Engineering an Antibody Fv Against a Helix-Turn-Helix Regulator

The target was a helix-turn-helix transcriptional regulator from Burkholderiaceae, or possibly one domain of it: MVRNKIEEAVAALRPKAAAQYLGMGESTLWRLAKDNPNFPKGRKITARMTVFIRAELDEYLASLSRAAA

The starting binder was an antibody Fv with heavy and light variable domains: VH: QVQLEQSGAEVKKPGSSVKVSCKASGPIFTNYYISWVRQAPGQGLEWMGRINPDDGTTNYAQKFQGRVTFTADKSTATSYMELRSLKSEDTAVYYCARSPANDLDYGLDVWGLGTTVTVSS VL: DIVMTQSPLSLPVIPGEPASISCRSSQSHVDDDGDIVVDWYLQKPGQSPQLLIYLTILRASGVPDRFSGSGSGTDFTLTISRVEAEDVGVYYCLQSFGNYPRTFGGGTKLEIK

Co-folded model of the target and the binder:
């Protein structure tokens, strides 16, 4: 099996780690996920477990840079 | 890409110790755990434990508790596994592997090539 | 400790055919430690293990989409929709449940008929 160079194979972050990745508190992360249609909703792995895909968080950040320009 | 470079093969006598190193290199976007996994000849994978290099906390499988010590040196990005009081049944390939640091441990996405440790008299 | 029981032990397949590998945990319910999820690994002959699936359902980057994971509770499945010759090796599940230790299943050897 061949993995792409430069890419980490695991890119799903638990909510606390996703918030840290974005430089915000976890409560802010959840508020954005609930209230902002441009913020990723997260993915449910189980009824009690949600994760955020790093590439989707990166796209959110990129959209903020484009809008500010 | 991230790589884990392990130290070379070891031949040891019963009763001695072995210390295997695991050096991480390449771009790292999140903090990570290092897990140690061994595989005896012809056998399956056996989880030994993990270390968080950031704060030094460890969890060991009960079978190894008291015989194994994991350490990490953040300045060199190198983690170590020391197994003491070696017996012939400790003959195995010892792997290090990393996963992203989360409040749940999952996804060992980078593995070292393994270090063969042979314990014989 | 959670015991992970894989089946079958050996799985001979014809290239192009589907394959399924099962992993079952010894604990049937989720308590204070949360739900059980699994990783799936392939160890090709002479190689280190490589990650295929994590968190039960997520495919690691670079893994072909013929690999998929499913399951919940105590029962977890890796599915290969069309087996290729390069898929030969031993498959392992590895559980995670919000605590330690983690434990591997015993392995399933996939072989070409």
């Amino acid at each position: 099996m061949v993995r792409n160079k430069i890419e980490e194979a695991v890119a799903a972050l638990r909510p606390k780690a996703a918030a840290q990745y974005l430089g915000m508190g976890e409560s802010t992360l959840w508020r954005l996920a609930k209230d902002n249609p441009n913020f990723p909703k997260g993915r449910k792995i189980t009824a009690r477990m949600t994760v955020f895909i790093r590439a989707e968080l990166d796209e959110y950040l990129a959209s903020l840079s484009r809008a500010a320009a | 890409q991230v790589q884990l470079e392990q130290s070379g093969a070891e031949v040891k006598k019963p009763g001695s110790s072995v210390k295997v190193s695991c050096k991480a290199s390449g771009p790292i976007f999140t903090n990570y755990y290092i897990s140690w996994v061994r595989q005896a000849p012809g056998q399956g994978l056996e989880w030994m434990g993990r270390i968080n290099p950031d704060d030094g906390t460890t969890n060991y499988a009960q079978k190894f508790q008291g015989r194994v010590t994991f350490t990490a040196d953040k300045s060199t990005a190198t983690s170590y596994m020391e197994l003491r009081s070696l017996k012939s049944e400790d003959t195995a390939v010892y792997y290090c592997a990393r996963s992203p640091a989360n409040d749940l441990d999952y996804g060992l996405d980078v593995w070292g090539l393994g270090t063969t440790v042979t314990v014989s008299s | 400790d959670i015991v992970m029981t894989q089946s079958p032990l050996s799985l001979p397949v014809i290239p192009g055919e589907p394959a399924s590998i099962s992993c079952r945990s010894s604990q049937s319910h989720v308590d204070d430690d949360g739900d059980i999820v699994v990783d799936w690994y392939l160890q090709k002959p002479g190689q280190s293990p490589q990650l295929l699936i994590y968190l039960t359902i997520l495919r690691a980057s670079g893994v072909p989409d013929r690999f998929s994971g499913s399951g919940s509770g105590t029962d977890f499945t890796l599915t290969i929709s069309r087996v290729e010759a390069e898929d030969v090796g031993v498959y392992y599940c590895l559980q995670s449940f919000g605590n330690y230790p983690r434990t591997f299943g015993g392995g399933t050897k996939l072989e070409i008929k």

The site comprised a target loop from I6 to R14, the helix that followed it, and a largely hydrophobic strand patch around I45, M49 and V51. Binder residues are labelled heavy or light, and numbering is sequential along each chain, with no antibody scheme applied. All structures and binding effects were computed rather than measured, reflecting a structure prediction model's assessment of the interface.

The first mutant changed R to N at heavy position 98 and A to V at light position 60. The arginine had formed a salt bridge with target E8, and the alanine had rested against target A9. The predicted outcome for binding was essentially no change. The pose shifted and the bridge disappeared, while valine kept the alanine's contact, suggesting that the bridge was dispensable here.

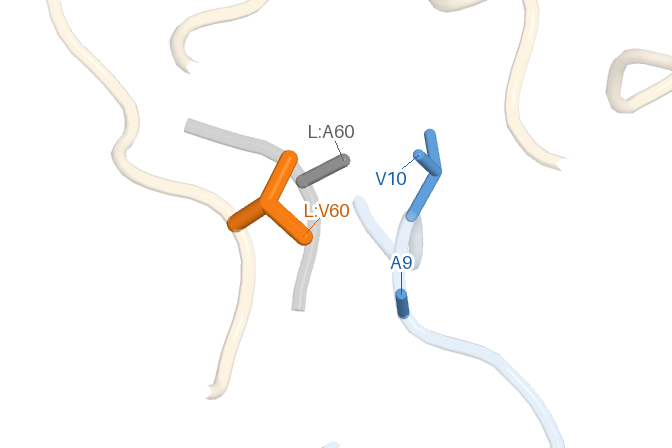
A to V at light 60 beside target A9 and V10, with the old side chain gray, the new one orange and target residues blue. Throughout, dashed lines are the polar contacts of just the one model drawn; only those that persist from model to model count as bonds in the text.

Next came F to M at heavy position 29 and V to E at heavy position 110. The phenylalanine had touched target E8 and hydrogen-bonded to it through its own backbone; the valine had no lasting partner. The pair seemed to leave predicted affinity intact. In a shifted pose, methionine grazed target E7 and glutamate stayed unengaged, so neither original side chain appeared essential.

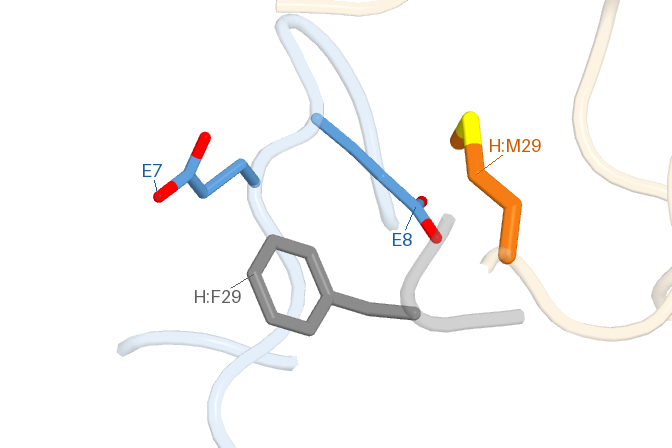
F to M at heavy 29 near target E7 and E8, with the old binder superimposed on the new pose.

F to H at heavy position 29, beside target E8, accompanied D to A at light position 31, which had brushed target R48. The model suggested that recognition was about the same. Histidine still lay against target E8 and alanine still skimmed R48, consistent with tolerant positions.

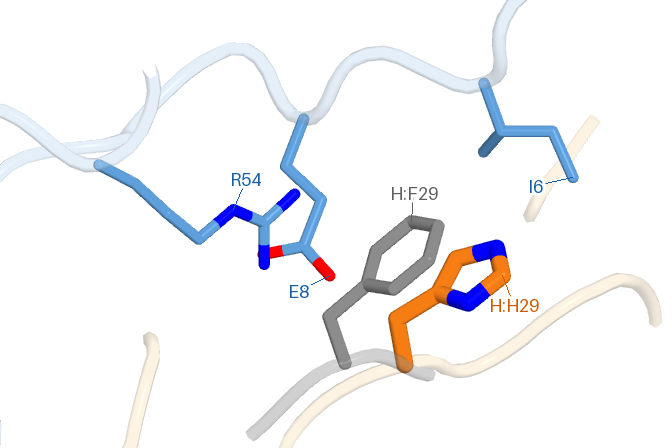
F to H at heavy 29 near target I6, E8 and R54.

P to E at heavy position 100 and L to F at light position 58 replaced residues lying against target V10 and I45, respectively. In summary, the prediction was a large setback, and the start remained the running best. No reliable pose emerged. Charge beside a hydrophobic residue, or crowding by the ring, may have been responsible.

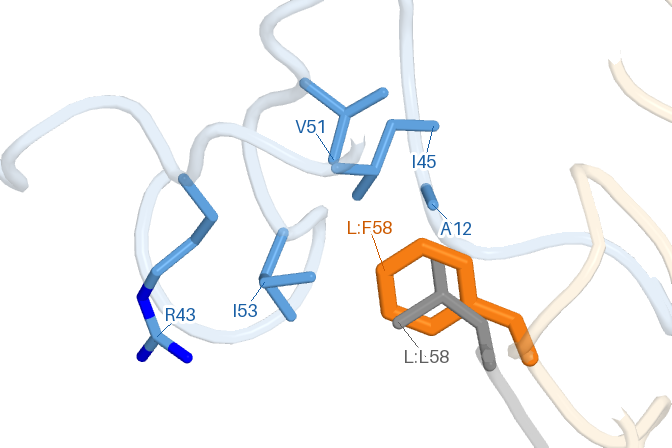
L to F at light 58 among target I45, V51 and I53.

Another mutant changed P to V at heavy position 100 and N to D at heavy position 102. Proline had touched target V10, and asparagine had hydrogen-bonded to the backbone of target R14. The predicted outcome was improved binding, and this became the running best. Valine reached target L13 as well as V10, while aspartate bonded to the backbone of target R14, K16 and A17. Heavy Y106 moved its hydrogen bond from the backbone of target A12 to that of R14. A helix's first turn exposes amide groups that suit a carboxylate, so aspartate plausibly capped it, although either mutation could have contributed.

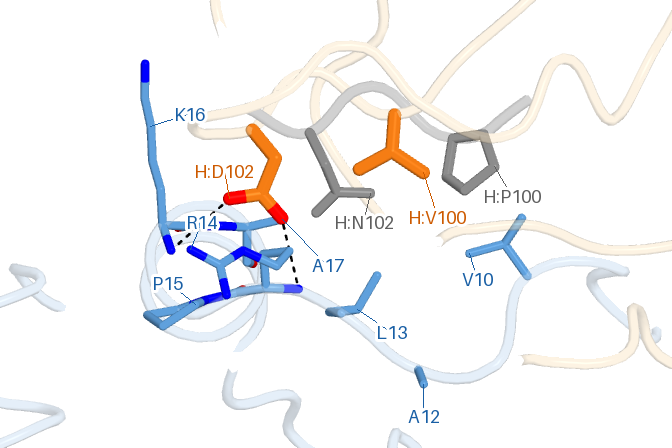
P to V at heavy 100 and N to D at heavy 102 beside target V10, L13, R14, K16 and A17.

A to V at heavy position 101 came with D to M at light position 35. Alanine had grazed target A17 and Q20, and aspartate had leaned on target R48. The pair seemed to enhance predicted affinity, and both were carried forward. The new residues made only glancing contacts, but heavy V100 now met target A17. The loop may have settled better against the helix, though the contacts left the cause uncertain.

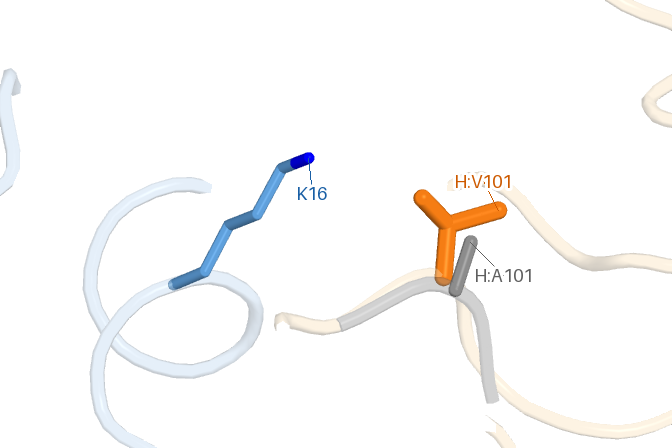
A to V at heavy 101 near target K16.

V to F at heavy position 101 and I to N at light position 57 replaced a residue skimming the target helix and one touching target I45. The model suggested that they severely hindered recognition, and it found no dependable pose. The ring may have been too bulky, or asparagine too polar for the strand patch.

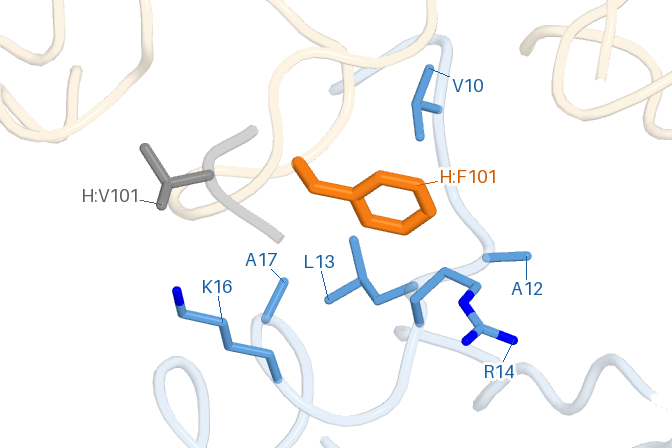
V to F at heavy 101, overlaid on the earlier pose near target R14, K16 and A17.

D to S at heavy position 102 and Y to F at heavy position 106 altered the apparent helix cap and a tyrosine bonded to the backbone of target R14. The computed verdict was a major setback. The pose shifted, with serine merely brushing target R14 and phenylalanine lying against V10. Serine is short and phenylalanine lacks a hydroxyl, so lost hydrogen bonds were the likely cause.

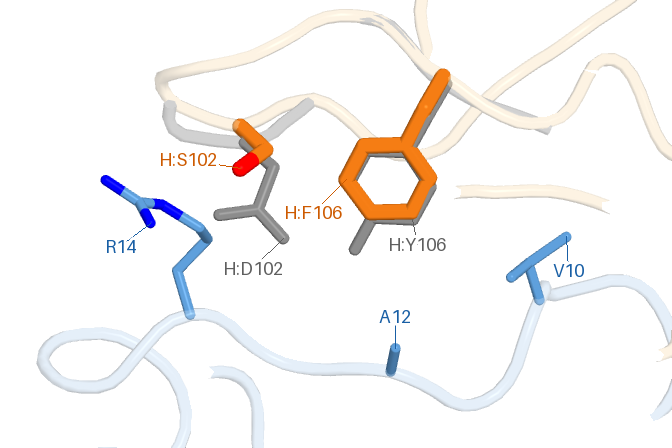
D to S at heavy 102 and Y to F at heavy 106 near target V10, A12 and R14, with the old binder superimposed on the new pose.

The following mutant changed F to T at heavy position 29 and Y to V at light position 54. Phenylalanine by then touched target E8, L13, Y21 and R54; tyrosine covered target V10 and A12 and bonded to the backbone of A11 and A12. The predicted outcome was a steep decline. In an altered pose, threonine had no stable partner and valine scarcely reached target V10. Losing the tyrosine's ring and hydroxyl may have loosened the target loop.

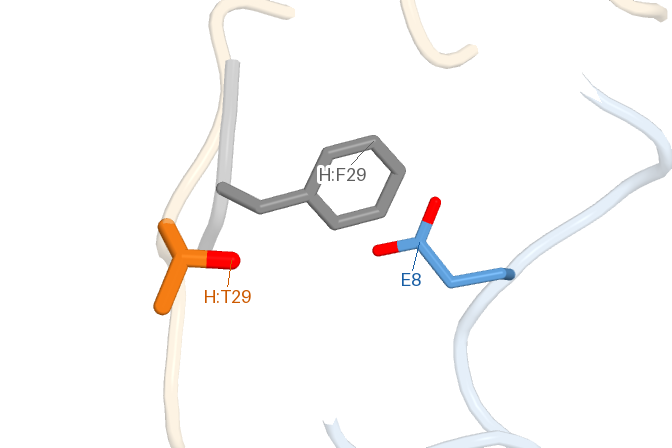
F to T at heavy 29 near target E8, with the old binder superimposed on the new pose.

D to R at light position 32 and D to N at light position 33 removed acids at the fringe of target R48. They seemed to diminish predicted affinity sharply, leaving the pose unresolved. Such faint contacts hardly explained this, although a more positive loop might have repelled the target arginine.

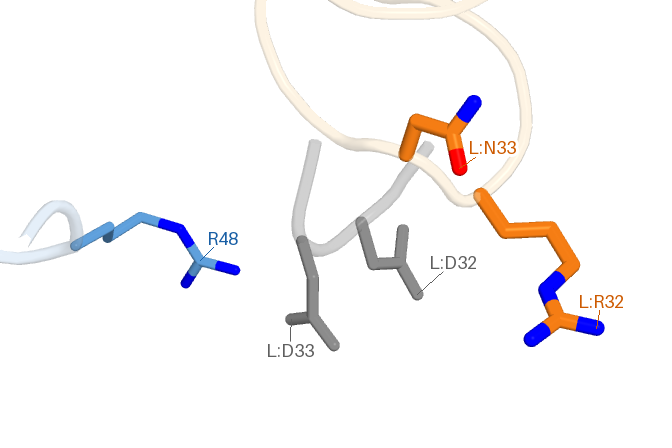
D to R at light 32 and D to N at light 33, overlaid on the earlier pose near target R48.

F to L at heavy position 29 removed the ring touching target E8, L13, Y21 and R54, while L to R at heavy position 104 replaced a residue grazing target M49. The model suggested greatly hindered recognition. Neither newcomer held a contact, heavy V100 left target L13 and A17, and heavy D102 lost its bond to target R14. Positive charge near that target arginine may have displaced the heavy loop.

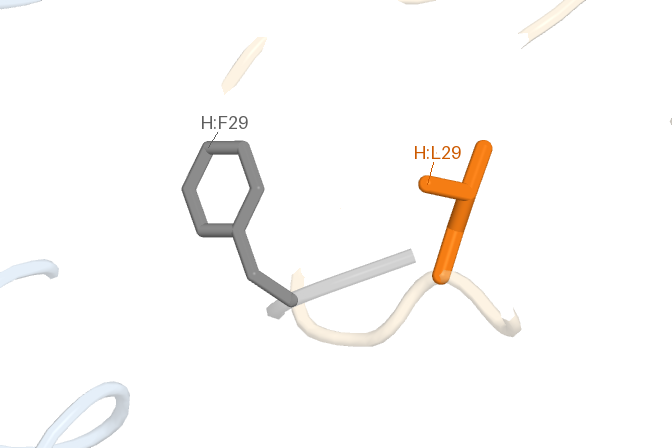
F to L at heavy 29, with the old binder superimposed on the new pose and no target residue near enough to draw.

V to I at heavy position 101, at the edge of the target helix, joined L to I at light position 55, which had touched target R14, I45 and M49. The prediction amounted to a neutral change, so the running best stood. Heavy I101 remained peripheral, and light I55 kept target R14 and I45, probably because its chemistry was so similar. Heavy F29 lost contacts without evident cost.

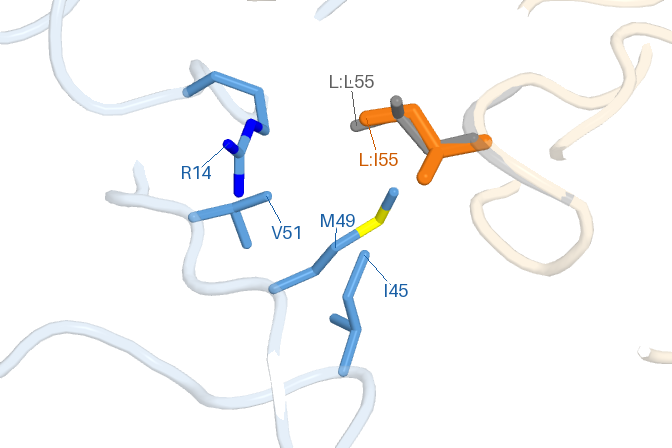
L to I at light 55 among target R14, I45, M49 and V51.

V to I at heavy position 101 was then paired with I to F at light position 57. The old residues had skimmed the target helix and touched target I45, respectively. The predicted outcome was an improvement, giving a new running best. Phenylalanine lay against target T46, heavy I101 still only grazed the helix, and heavy Q1 met target I6. The ring may have suited the strand surface, though neither mutation was tested alone.

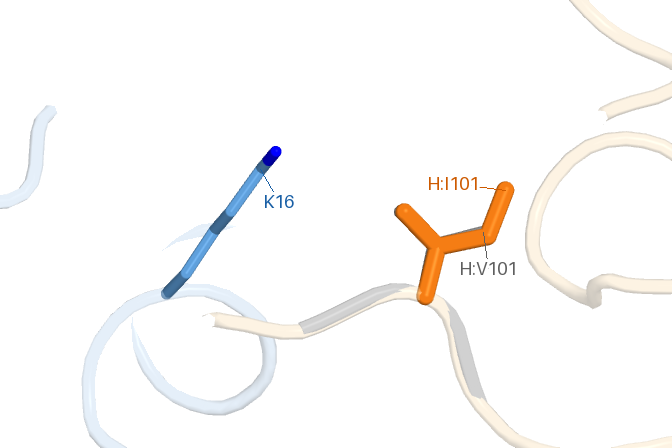
V to I at heavy 101 near target K16.

L to D at heavy position 104 and L to K at light position 55 replaced a leucine brushing target R14 and another nestled against target R14, I45 and M49. They seemed to diminish predicted affinity greatly, and no trustworthy pose remained. Lysine was probably ill suited to a hydrophobic patch bordered by arginine.

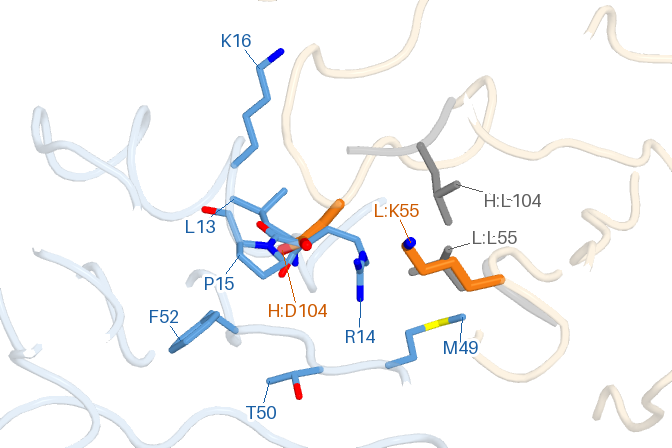
L to D at heavy 104 and L to K at light 55, overlaid on the earlier pose near target R14, K16 and M49.

Y to S at light position 54 and L to R at light position 55 changed neighbors that had held target V10 to A12 and the strand patch, respectively. The model suggested far poorer recognition and could not place the binder reliably. Lost aromatic packing and misplaced positive charge both fitted the earlier results at these positions.

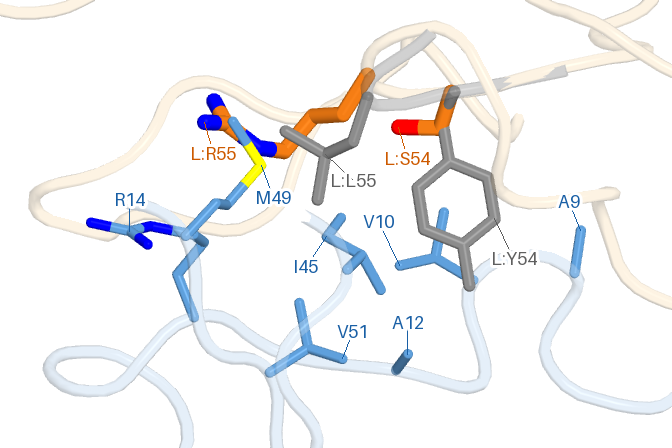
Y to S at light 54 and L to R at light 55, overlaid on the earlier pose near target V10, A12, R14 and I45.

Y to P at heavy position 32 accompanied D to N at heavy position 103. Tyrosine had grazed target E8; aspartate had formed a salt bridge with target R14 and bonded to the backbone of K16, while lying near the like-charged target E26. The computed result was a large setback, with no settled pose. Proline may have distorted its loop, or the salt bridge may have outweighed any repulsion.

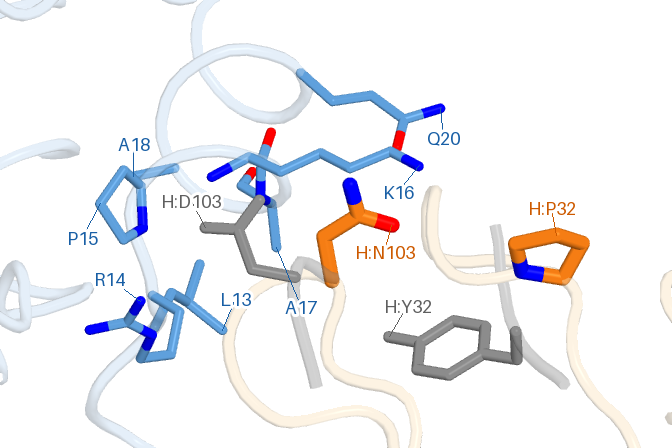
Y to P at heavy 32 and D to N at heavy 103, overlaid on the earlier pose near target R14, K16 and Q20.

A further mutant changed D to M at heavy position 109 and L to K at light position 58. Aspartate had touched target V10 near the acidic E8, and leucine had covered target I45 and V51. The predicted outcome was a sharp decline, with the pose undetermined. Burying lysine against the strand patch was one plausible cause.

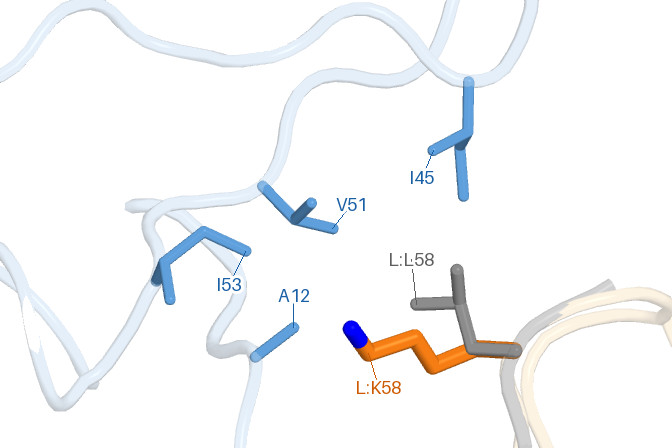
L to K at light 58, overlaid on the earlier pose near target I45, V51 and I53.

The overall best carried heavy V100, I101 and D102 with light M35 and F57, and was predicted to bind far better than the start, through a confidently modelled interface: VH: QVQLEQSGAEVKKPGSSVKVSCKASGPIFTNYYISWVRQAPGQGLEWMGRINPDDGTTNYAQKFQGRVTFTADKSTATSYMELRSLKSEDTAVYYCARSVIDDLDYGLDVWGLGTTVTVSS VL: DIVMTQSPLSLPVIPGEPASISCRSSQSHVDDDGMIVVDWYLQKPGQSPQLLIYLTFLRASGVPDRFSGSGSGTDFTLTISRVEAEDVGVYYCLQSFGNYPRTFGGGTKLEIK

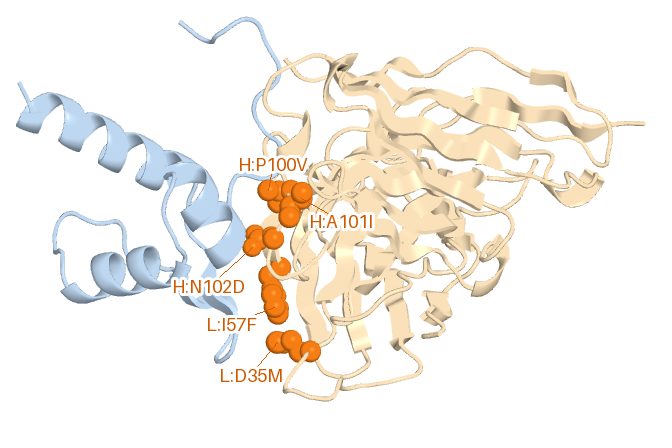
The final complex, with the target pale blue, the binder pale orange and mutated side chains as orange spheres.

The predictions favored a binder that satisfied the target's exposed backbone: aspartate at heavy 102 against the start of the helix, tyrosine at heavy 106 beside target R14, and tyrosine at light 54 along target A11 and A12. They also favored an acid at heavy 103 for target R14, a compact hydrophobic residue at heavy 100 against target L13 and A17, and nonpolar side chains at light 55, 57 and 58 over the strands. Branched aliphatic residues suited heavy 101.

Because mutations came in pairs, individual preferences remained inferences. With that caution, the predictions argued against charge at heavy 100 and 104 or light 55 and 58, a bulky ring at heavy 101, proline at heavy 32, removal of the acids at light 32 and 33, and loss of the side chains that hydrogen-bonded to the target backbone.